# Side-chain replacements in a minibinder against YoeB

The target was the bacterial toxin YoeB.

Target sequence: MQISFTPEAWEDYLYWQKFDKKMLRRINELIKDAMHEPFSGKGKPEPLKFELQGYWSRRLDQEHRLVYKVLDDSLMIIAARFHYNRLNSKN

Starting binder sequence: SDDEPSPNDLYLTIVADEPLSPDPNGNPVRYYIEYTLRQNEKGKITPETEVRITPNATPEQRKEVEKKRKFYESLKDIMKKFIRELR

Predicted starting complex, target first:
């Protein structure tokens, strides 16, 4: 089993490691859950659409998402901070 | 060797695959860094680094990539804490 981080995702992880250990524990919990069951479980996993089709999202909290892609025997983490669909923030 | 990879090993990787400025002739230059911790079934963690760079990269670009390599390798302790939680 392989867990991979892009440089941006790792920067997100280090942000939480520095500023919010509770969020860091949440990220670790969701990654561990996704290793066992990539498409269901904690954080309301959902598939993303359009330019992010093939990626999945889990909720870290109301504002933040864990975004990953499922590959053969691996997860690629591409983001662990912010929400990709922020259109509602303009309303 | 008793430290051979096995199907039950856990891998934690930081992967960078990014362009740099083109060379003076306009040819593309890219680098790839893969810093991996492999944890075996007994909990032993073995670090490994793979670095590739386009042959035409300048000495300055090679220094930049080496600095990035050293930065990723400096993260070993944080990455060890993380990989230990995933088992």
């Amino acid at each position: 089993m392989q867990i991979s981080f892009t440089p941006e995702a790792w920067e997100d992880y280090l942000y939480w490691q520095k500023f919010d250990k509770k969020m860091l524990r949440r990220i670790n919990e969701l990654i561990k859950d996704a290793m066992h069951e990539p498409f269901s479980g904690k954080g309301k996993p959902e598939p993303l659409k359009f330019e992010l089709q093939g990626y999945w999202s889990r909720r870290l909290d109301q504002e933040h998402r864990l975004v990953y892609k499922v590959l053969d025997d691996s997860l690629m983490i591409i983001a662990a901070r912010f929400h990709y669909n922020r259109l509602n923030s303009k309303n | 060797s008793d430290d051979e990879p096995s199907p039950n090993d856990l891998y934690l990787t930081i992967v960078a695959d990014e362009p740099l400025s083109p060379d003076p002739n306009g040819n593309p230059v890219r680098y790839y860094i893969e810093y991996t911790l492999r944890q075996n079934e007994k909990g032993k963690i073995t670090p490994e680094t793979e670095v590739r760079i386009t042959p035409n990269a300048t000495p300055e670009q090679r220094k930049e990539v080496e600095k990035k390599r050293k930065f990723y390798e400096s993260l070993k302790d944080i990455m060890k804490k993380f990989i230990r939680e995933l088992r």

All structures and outcomes described here were computed, and none was measured by experiment.

## Step 1: E18H+L86S

In silico, E18H+L86S sharply lowered the predicted affinity for the target. Binder E18, on the first strand, had only grazed target P7, whereas L86, on the binder's helix, had rested against target K32 and M35. The variant could not be placed reliably on YoeB, so there were no new contacts to read. I suspect the loss of leucine, since a small polar serine would cover that surface poorly, but the replacements were not tested separately. The starting design remained the baseline.

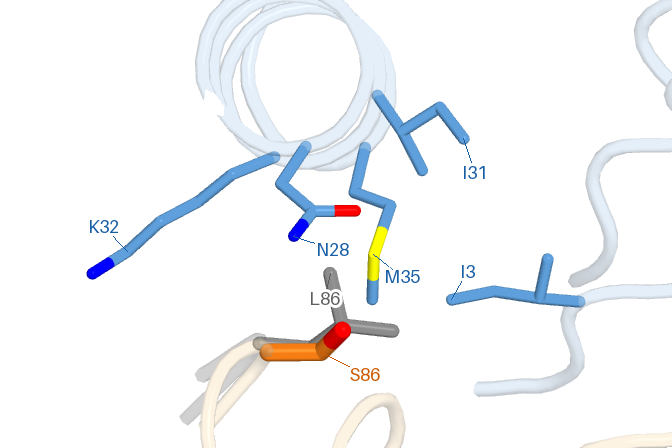
Binder L86S with target I3, N28, I31, K32 and M35, showing the old side chain in gray, the new one in orange and target residues in blue. The close-ups each come from a single predicted structure, whose polar contacts are dashed; the text counts only contacts that most of the models share.

## Step 2: L12W+F82L

After L12W+F82L, modelled binding was greatly reduced. On the binder's strand, W12 lay against target I3 and F5, just as the leucine had. On its helix, F82 had reached target F5, Y13, N28 and I31, while L82 met W10 and Y13. Either crowding by the tryptophan or the shorter reach of the leucine could have been responsible, and this pair alone could not tell them apart. Neither was kept.

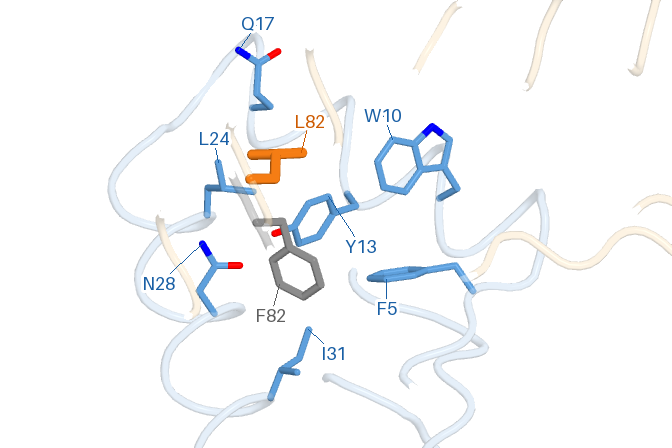
Binder F82L among target F5, W10, Y13, Q17, L24, N28 and I31.

## Step 3: L10F+L86D

The computed verdict on L10F+L86D was that binding worsened. Binder position 10, on the first strand, exchanged target M1 for I3. Binder D86 gave up the leucine's contacts with target K32 and M35 and only brushed Y13 and N28.

The pose shifted as well. Binder L75 left target W10 and binder F82 left N28 and I31, while binder V15 and Y72 found target M76 and P7, respectively. A carboxylate is costly to bury and may have dislodged the helix, though the larger ring at position 10 could have contributed. The baseline stood.

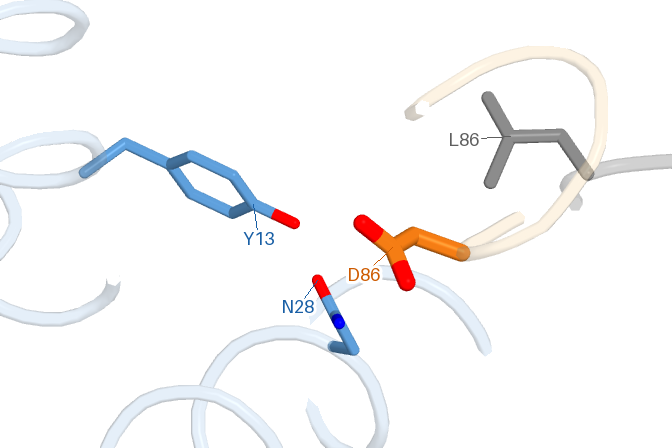
Binder L86D near target Y13 and N28, with the old binder superimposed on the new pose.

## Step 4: Q39L+E85I

The predicted effect of Q39L+E85I on binding was positive. Binder position 39, on the second strand, had no lasting contact with the target in either form. On the helix, E85 had hydrogen-bonded to target N28, and I85 leaned against that residue instead, preserving the backbone hydrogen bond to target K32. Nearby, binder I78 traded target W10 for Q17, binder F82 gained W10, and binder L86 gained I3.

Its location makes E85I the likelier contributor, perhaps because an exposed hydrogen bond competes with water and can be worth less than close nonpolar contact. No variant isolated it, however, and both replacements went into the new baseline.

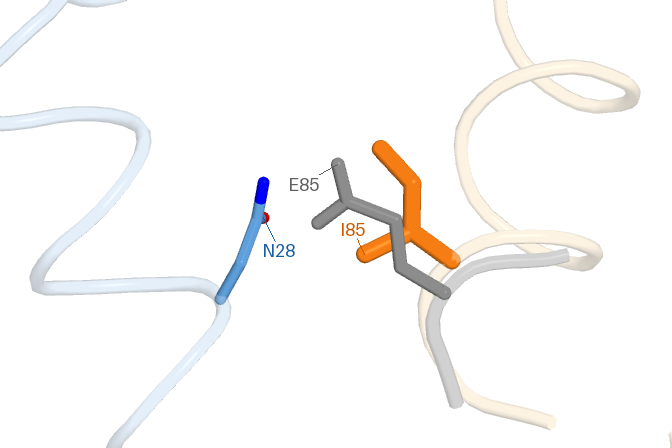
Binder E85I beside target N28.

## Step 5: L12F+I14W

Under L12F+I14W, predicted affinity went down steeply. Binder position 12 moved from target I3 and F5 to F5 and W10, and position 14 added target P7 to its contact with W10. A few side-chain contacts appeared elsewhere, but the main-chain hydrogen bonds from binder D9 to target M1 and from binder V15 to target F5 disappeared, as did the contact of binder T13 with target S4.

This binder strand paired with the target's N-terminal strand, and my reading is that the added aromatic bulk pried at the ends of that pairing. The pair was dropped.

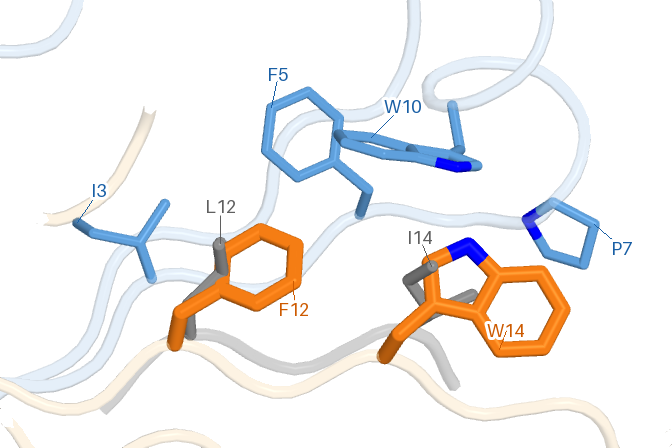
Binder L12F+I14W with target I3, F5, P7 and W10.

## Step 6: R87W

In silico, R87W lowered the expected affinity. R87, the binder's last residue, had lightly touched target K32 from just beyond the helix, and the tryptophan found no stable partner. A large hydrophobic ring with nothing to cover may suit an exposed terminus less well than arginine, although so faint a contact explains little. The baseline kept R87.

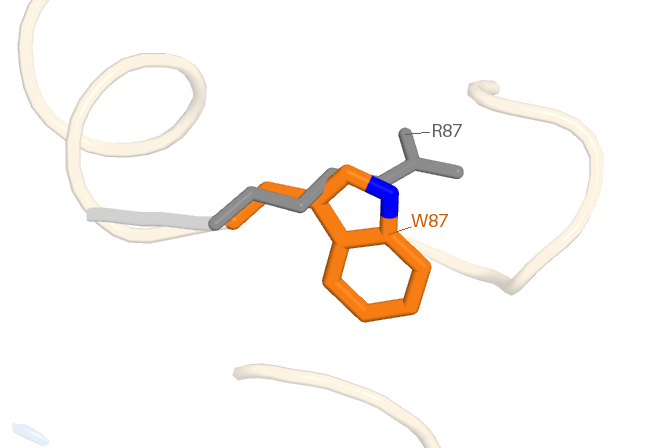
Binder R87W, with no target residue near enough to be drawn.

## Step 7: Y11Q+L12W

Following Y11Q+L12W, computed binding was much reduced. Binder Y11 had formed main-chain hydrogen bonds with target M1 and I3 and laid its ring against Q2, while binder L12 had contacted I3 and F5. No trustworthy bound arrangement emerged for the variant, and the baseline was unchanged.

This was the third large setback involving an aromatic residue at binder position 12. That suggests limited room there, with the caveat that each came with a second replacement.

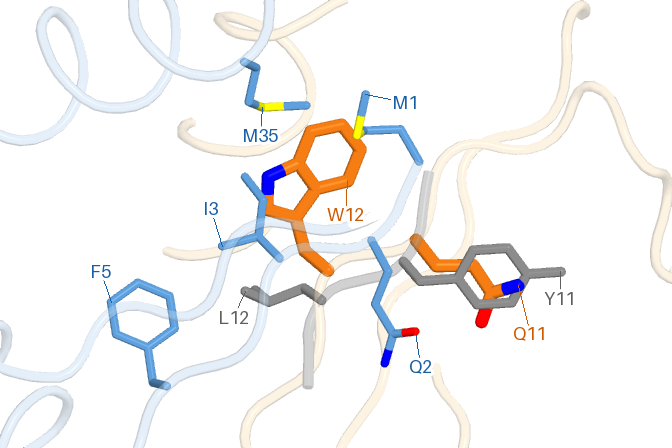
Binder Y11Q+L12W with target M1, Q2, I3, F5 and M35.

## Step 8: R87Y

For R87Y, the modelled verdict was weaker binding. The arginine's glancing contact with target K32 gave way to a tyrosine with no persistent target contact, and neighbouring binder L86 lost target I3. Both aromatics had now done worse than arginine, which suggests that this terminus offered a ring no useful surface. The replacement was discarded.

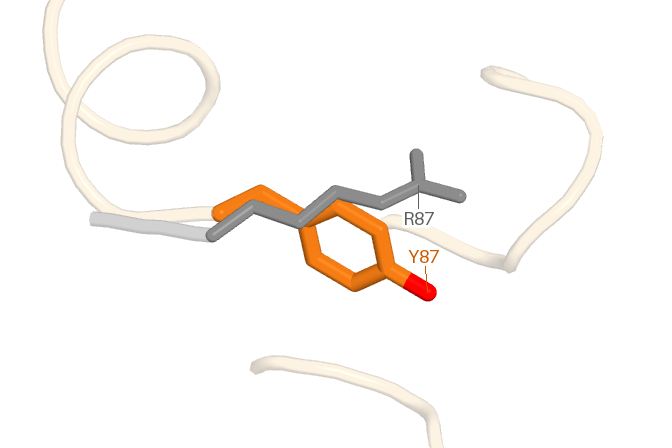
Binder R87Y, with no target residue within drawing range.

## Step 9: T13V

The effect of T13V on predicted binding was essentially neutral. Binder T13, in the paired strand, had hydrogen-bonded to target Q2 and touched S4. Valine, similar in shape but lacking the hydroxyl, lay against both and kept the main-chain bonds to target I3 and F5. Elsewhere there were gains and losses, such as binder F82 exchanging target W10 for I3. The backbone pairing apparently mattered more than the hydroxyl. T13 stayed in the baseline.

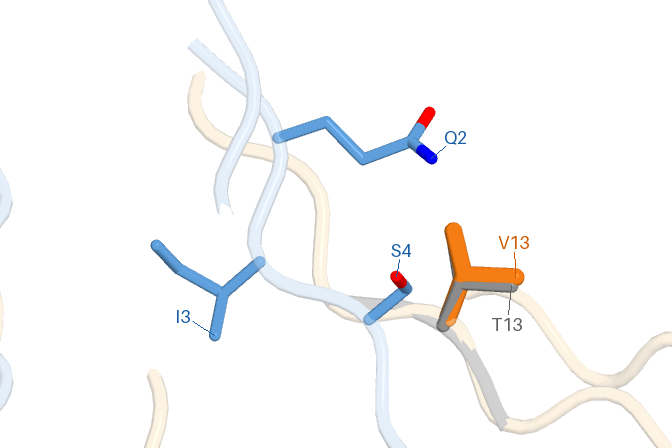
Binder T13V across from target Q2, I3 and S4.

## Step 10: F82I

Under F82I, computed affinity held about steady. The binder's phenylalanine had contacted target F5, W10, Y13 and N28, of which isoleucine retained W10 and Y13. Binder L86 meanwhile shifted from target M35 to N28. An aromatic ring thus seemed dispensable at this helix position, but isoleucine brought no clear advantage and was not carried forward.

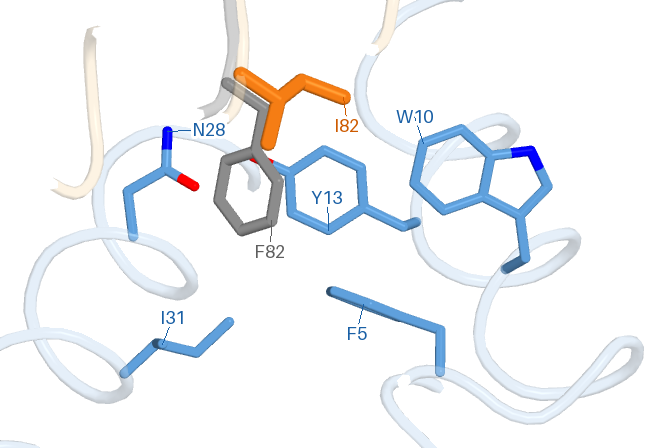
Binder F82I with target F5, W10, Y13, N28 and I31.

## Step 11: E18I

In silico, E18I left the expected affinity about where it was. The binder's glutamate had only skimmed target P7, and isoleucine made no consistent contact, so the baseline kept E18. Such tolerance at the edge of the interface strengthened the suspicion that L86S had caused the trouble in step 1, though histidine itself was never tested alone.

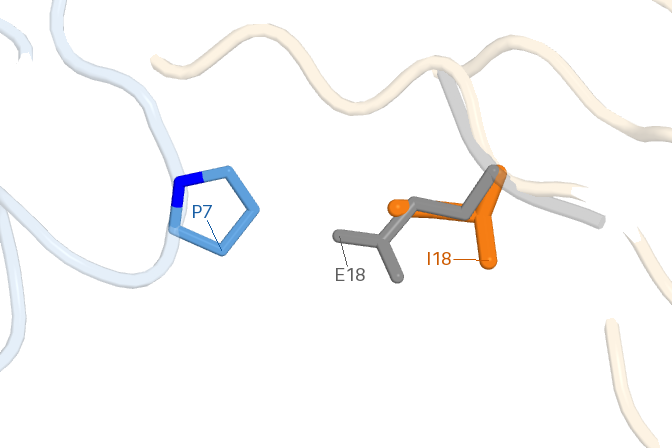
Binder E18I and target P7.

## Step 12: F82L

After F82L alone, predicted binding improved. Leucine on the binder's helix kept target F5, W10 and Y13 and released N28. Binder L75 gained target L14, while binder I78 lost Q17 and binder D9 lost its main-chain bond to M1.

Unlike isoleucine, leucine still reached target F5, and it generally sits more comfortably in a helix. It may have fitted this aromatic patch more neatly than phenylalanine, though the contacts alone did not show why it did better. The result also pointed to L12W as the problem in step 2, albeit on a different background. F82L joined the baseline.

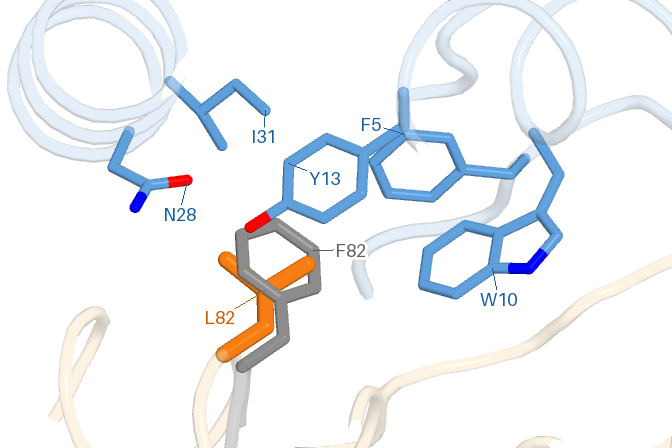
Binder F82L with target F5, W10, Y13, N28 and I31.

## Step 13: T13I

The computed verdict on T13I was roughly steady binding. Like valine, isoleucine replaced the hydrogen bond to target Q2 with nonpolar contact, stayed against S4 and preserved the main-chain bonds to I3 and F5. Binder I78 also regained target Q17. All three residues tried here were β-branched and well suited to a strand, which may explain their equivalence. The baseline retained threonine.

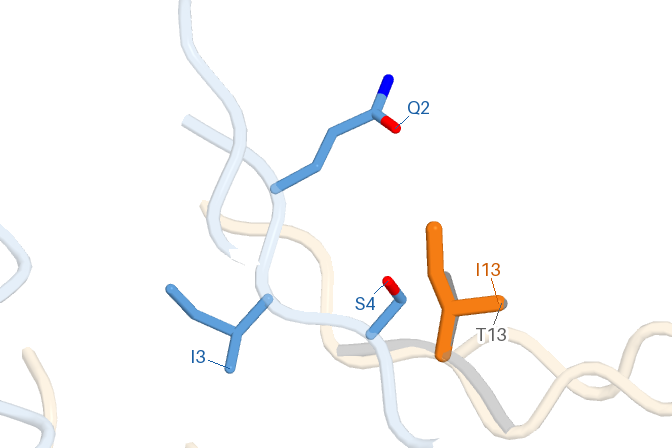
Binder T13I alongside target Q2, I3 and S4.

## Step 14: Y11I

Y11I had a broadly neutral effect on modelled binding. Isoleucine on the binder's strand reproduced the tyrosine's main-chain hydrogen bonds to target M1 and I3 and its contact with Q2. The position seemed to work mainly through its backbone, with little need for the ring. The replacement was not adopted.

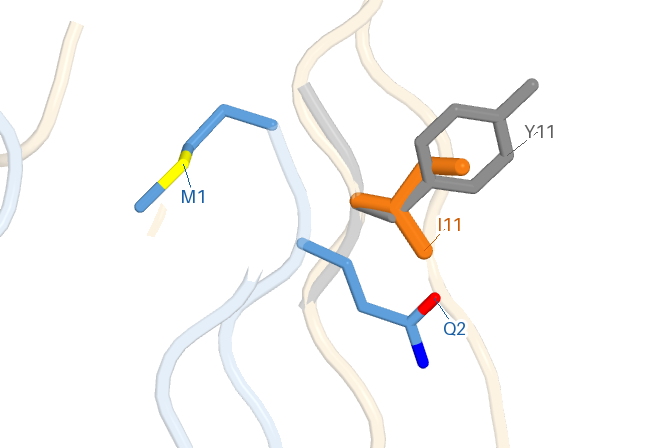
Binder Y11I next to target M1 and Q2.

## Step 15: I78V

Under I78V, predicted affinity stayed much the same. Binder I78, on the helix, had sat against target W10 and L14, whereas the shorter valine only just reached W10, Y13 and L14. The looser contact carried no evident cost, so this position probably played a supporting part. The baseline kept I78.

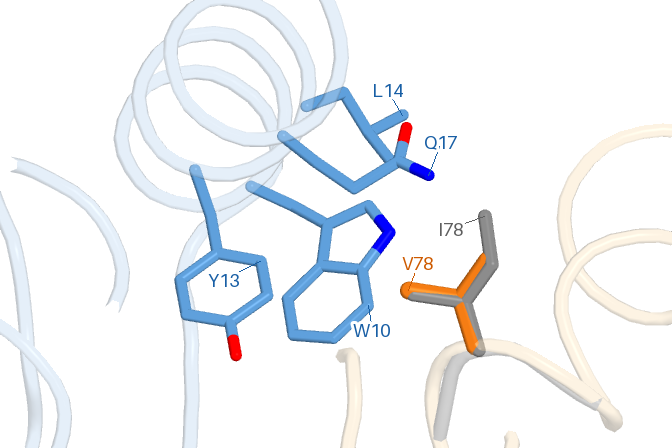
Binder I78V with target W10, Y13, L14 and Q17.

## Step 16: L75T

In silico, L75T raised the predicted affinity. The leucine on the binder's helix had lain against target W10 and L14, and threonine kept both contacts while adding a hydrogen bond to W10. Around it, binder F71 gained target L14 and binder I78 gained Y13 and Q17, although binder L82 lost W10.

Tryptophan is largely hydrophobic but carries a ring NH, a plausible partner for the threonine hydroxyl. The smaller side chain may also have let the helix settle closer to the target. L75T was carried forward.

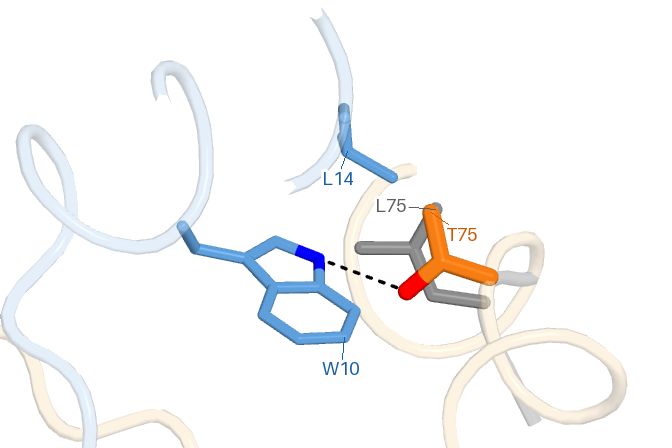
Binder L75T with target W10 and L14.

## The final design

The best design carried Q39L+L75T+F82L+E85I. It ranked far above the starting design, and its interface was predicted with confidence.

Final binder sequence: SDDEPSPNDLYLTIVADEPLSPDPNGNPVRYYIEYTLRLNEKGKITPETEVRITPNATPEQRKEVEKKRKFYESTKDIMKKLIRILR

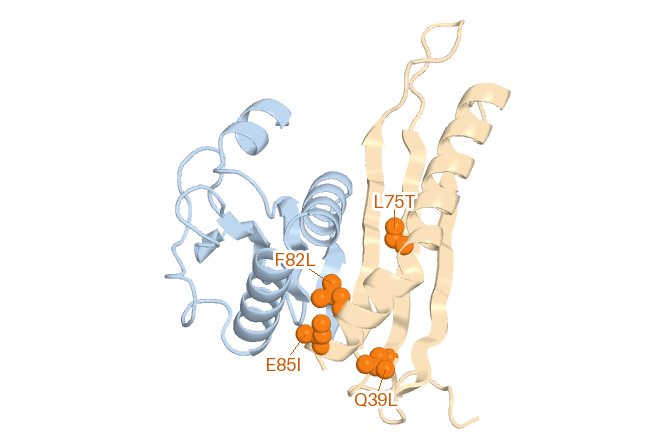
The whole final complex, with the target in pale blue, the binder in pale orange and the side chains of Q39L+L75T+F82L+E85I as orange spheres.

## What YoeB wants from a binder

The predictions favored a binder strand paired with the target's N-terminal strand, with main-chain hydrogen bonds from binder positions 11, 13 and 15 to target M1, I3 and F5. Side-chain choice was flexible at 11 and 13, at least among the strand-friendly residues tried. Binder L12, against target I3 and F5, and binder I14, against W10, were best left as medium-sized aliphatic residues.

On the binder's helix, the models preferred threonine at 75, where it could both touch and hydrogen-bond to target W10, and leucine at 82, against target F5 and Y13. Binder M79 and I78 also covered target W10, with valine tolerated at 78. Toward the helix end, the favored design placed I85 against target N28, a replacement assessed only together with Q39L, and L86 against target I3, I31, K32 and M35.

The predictions argued directly against tryptophan or tyrosine at binder position 87. With less certainty, because those replacements came in pairs, they also argued against aromatic bulk at 12 and 14 and against a small polar or charged residue at 86.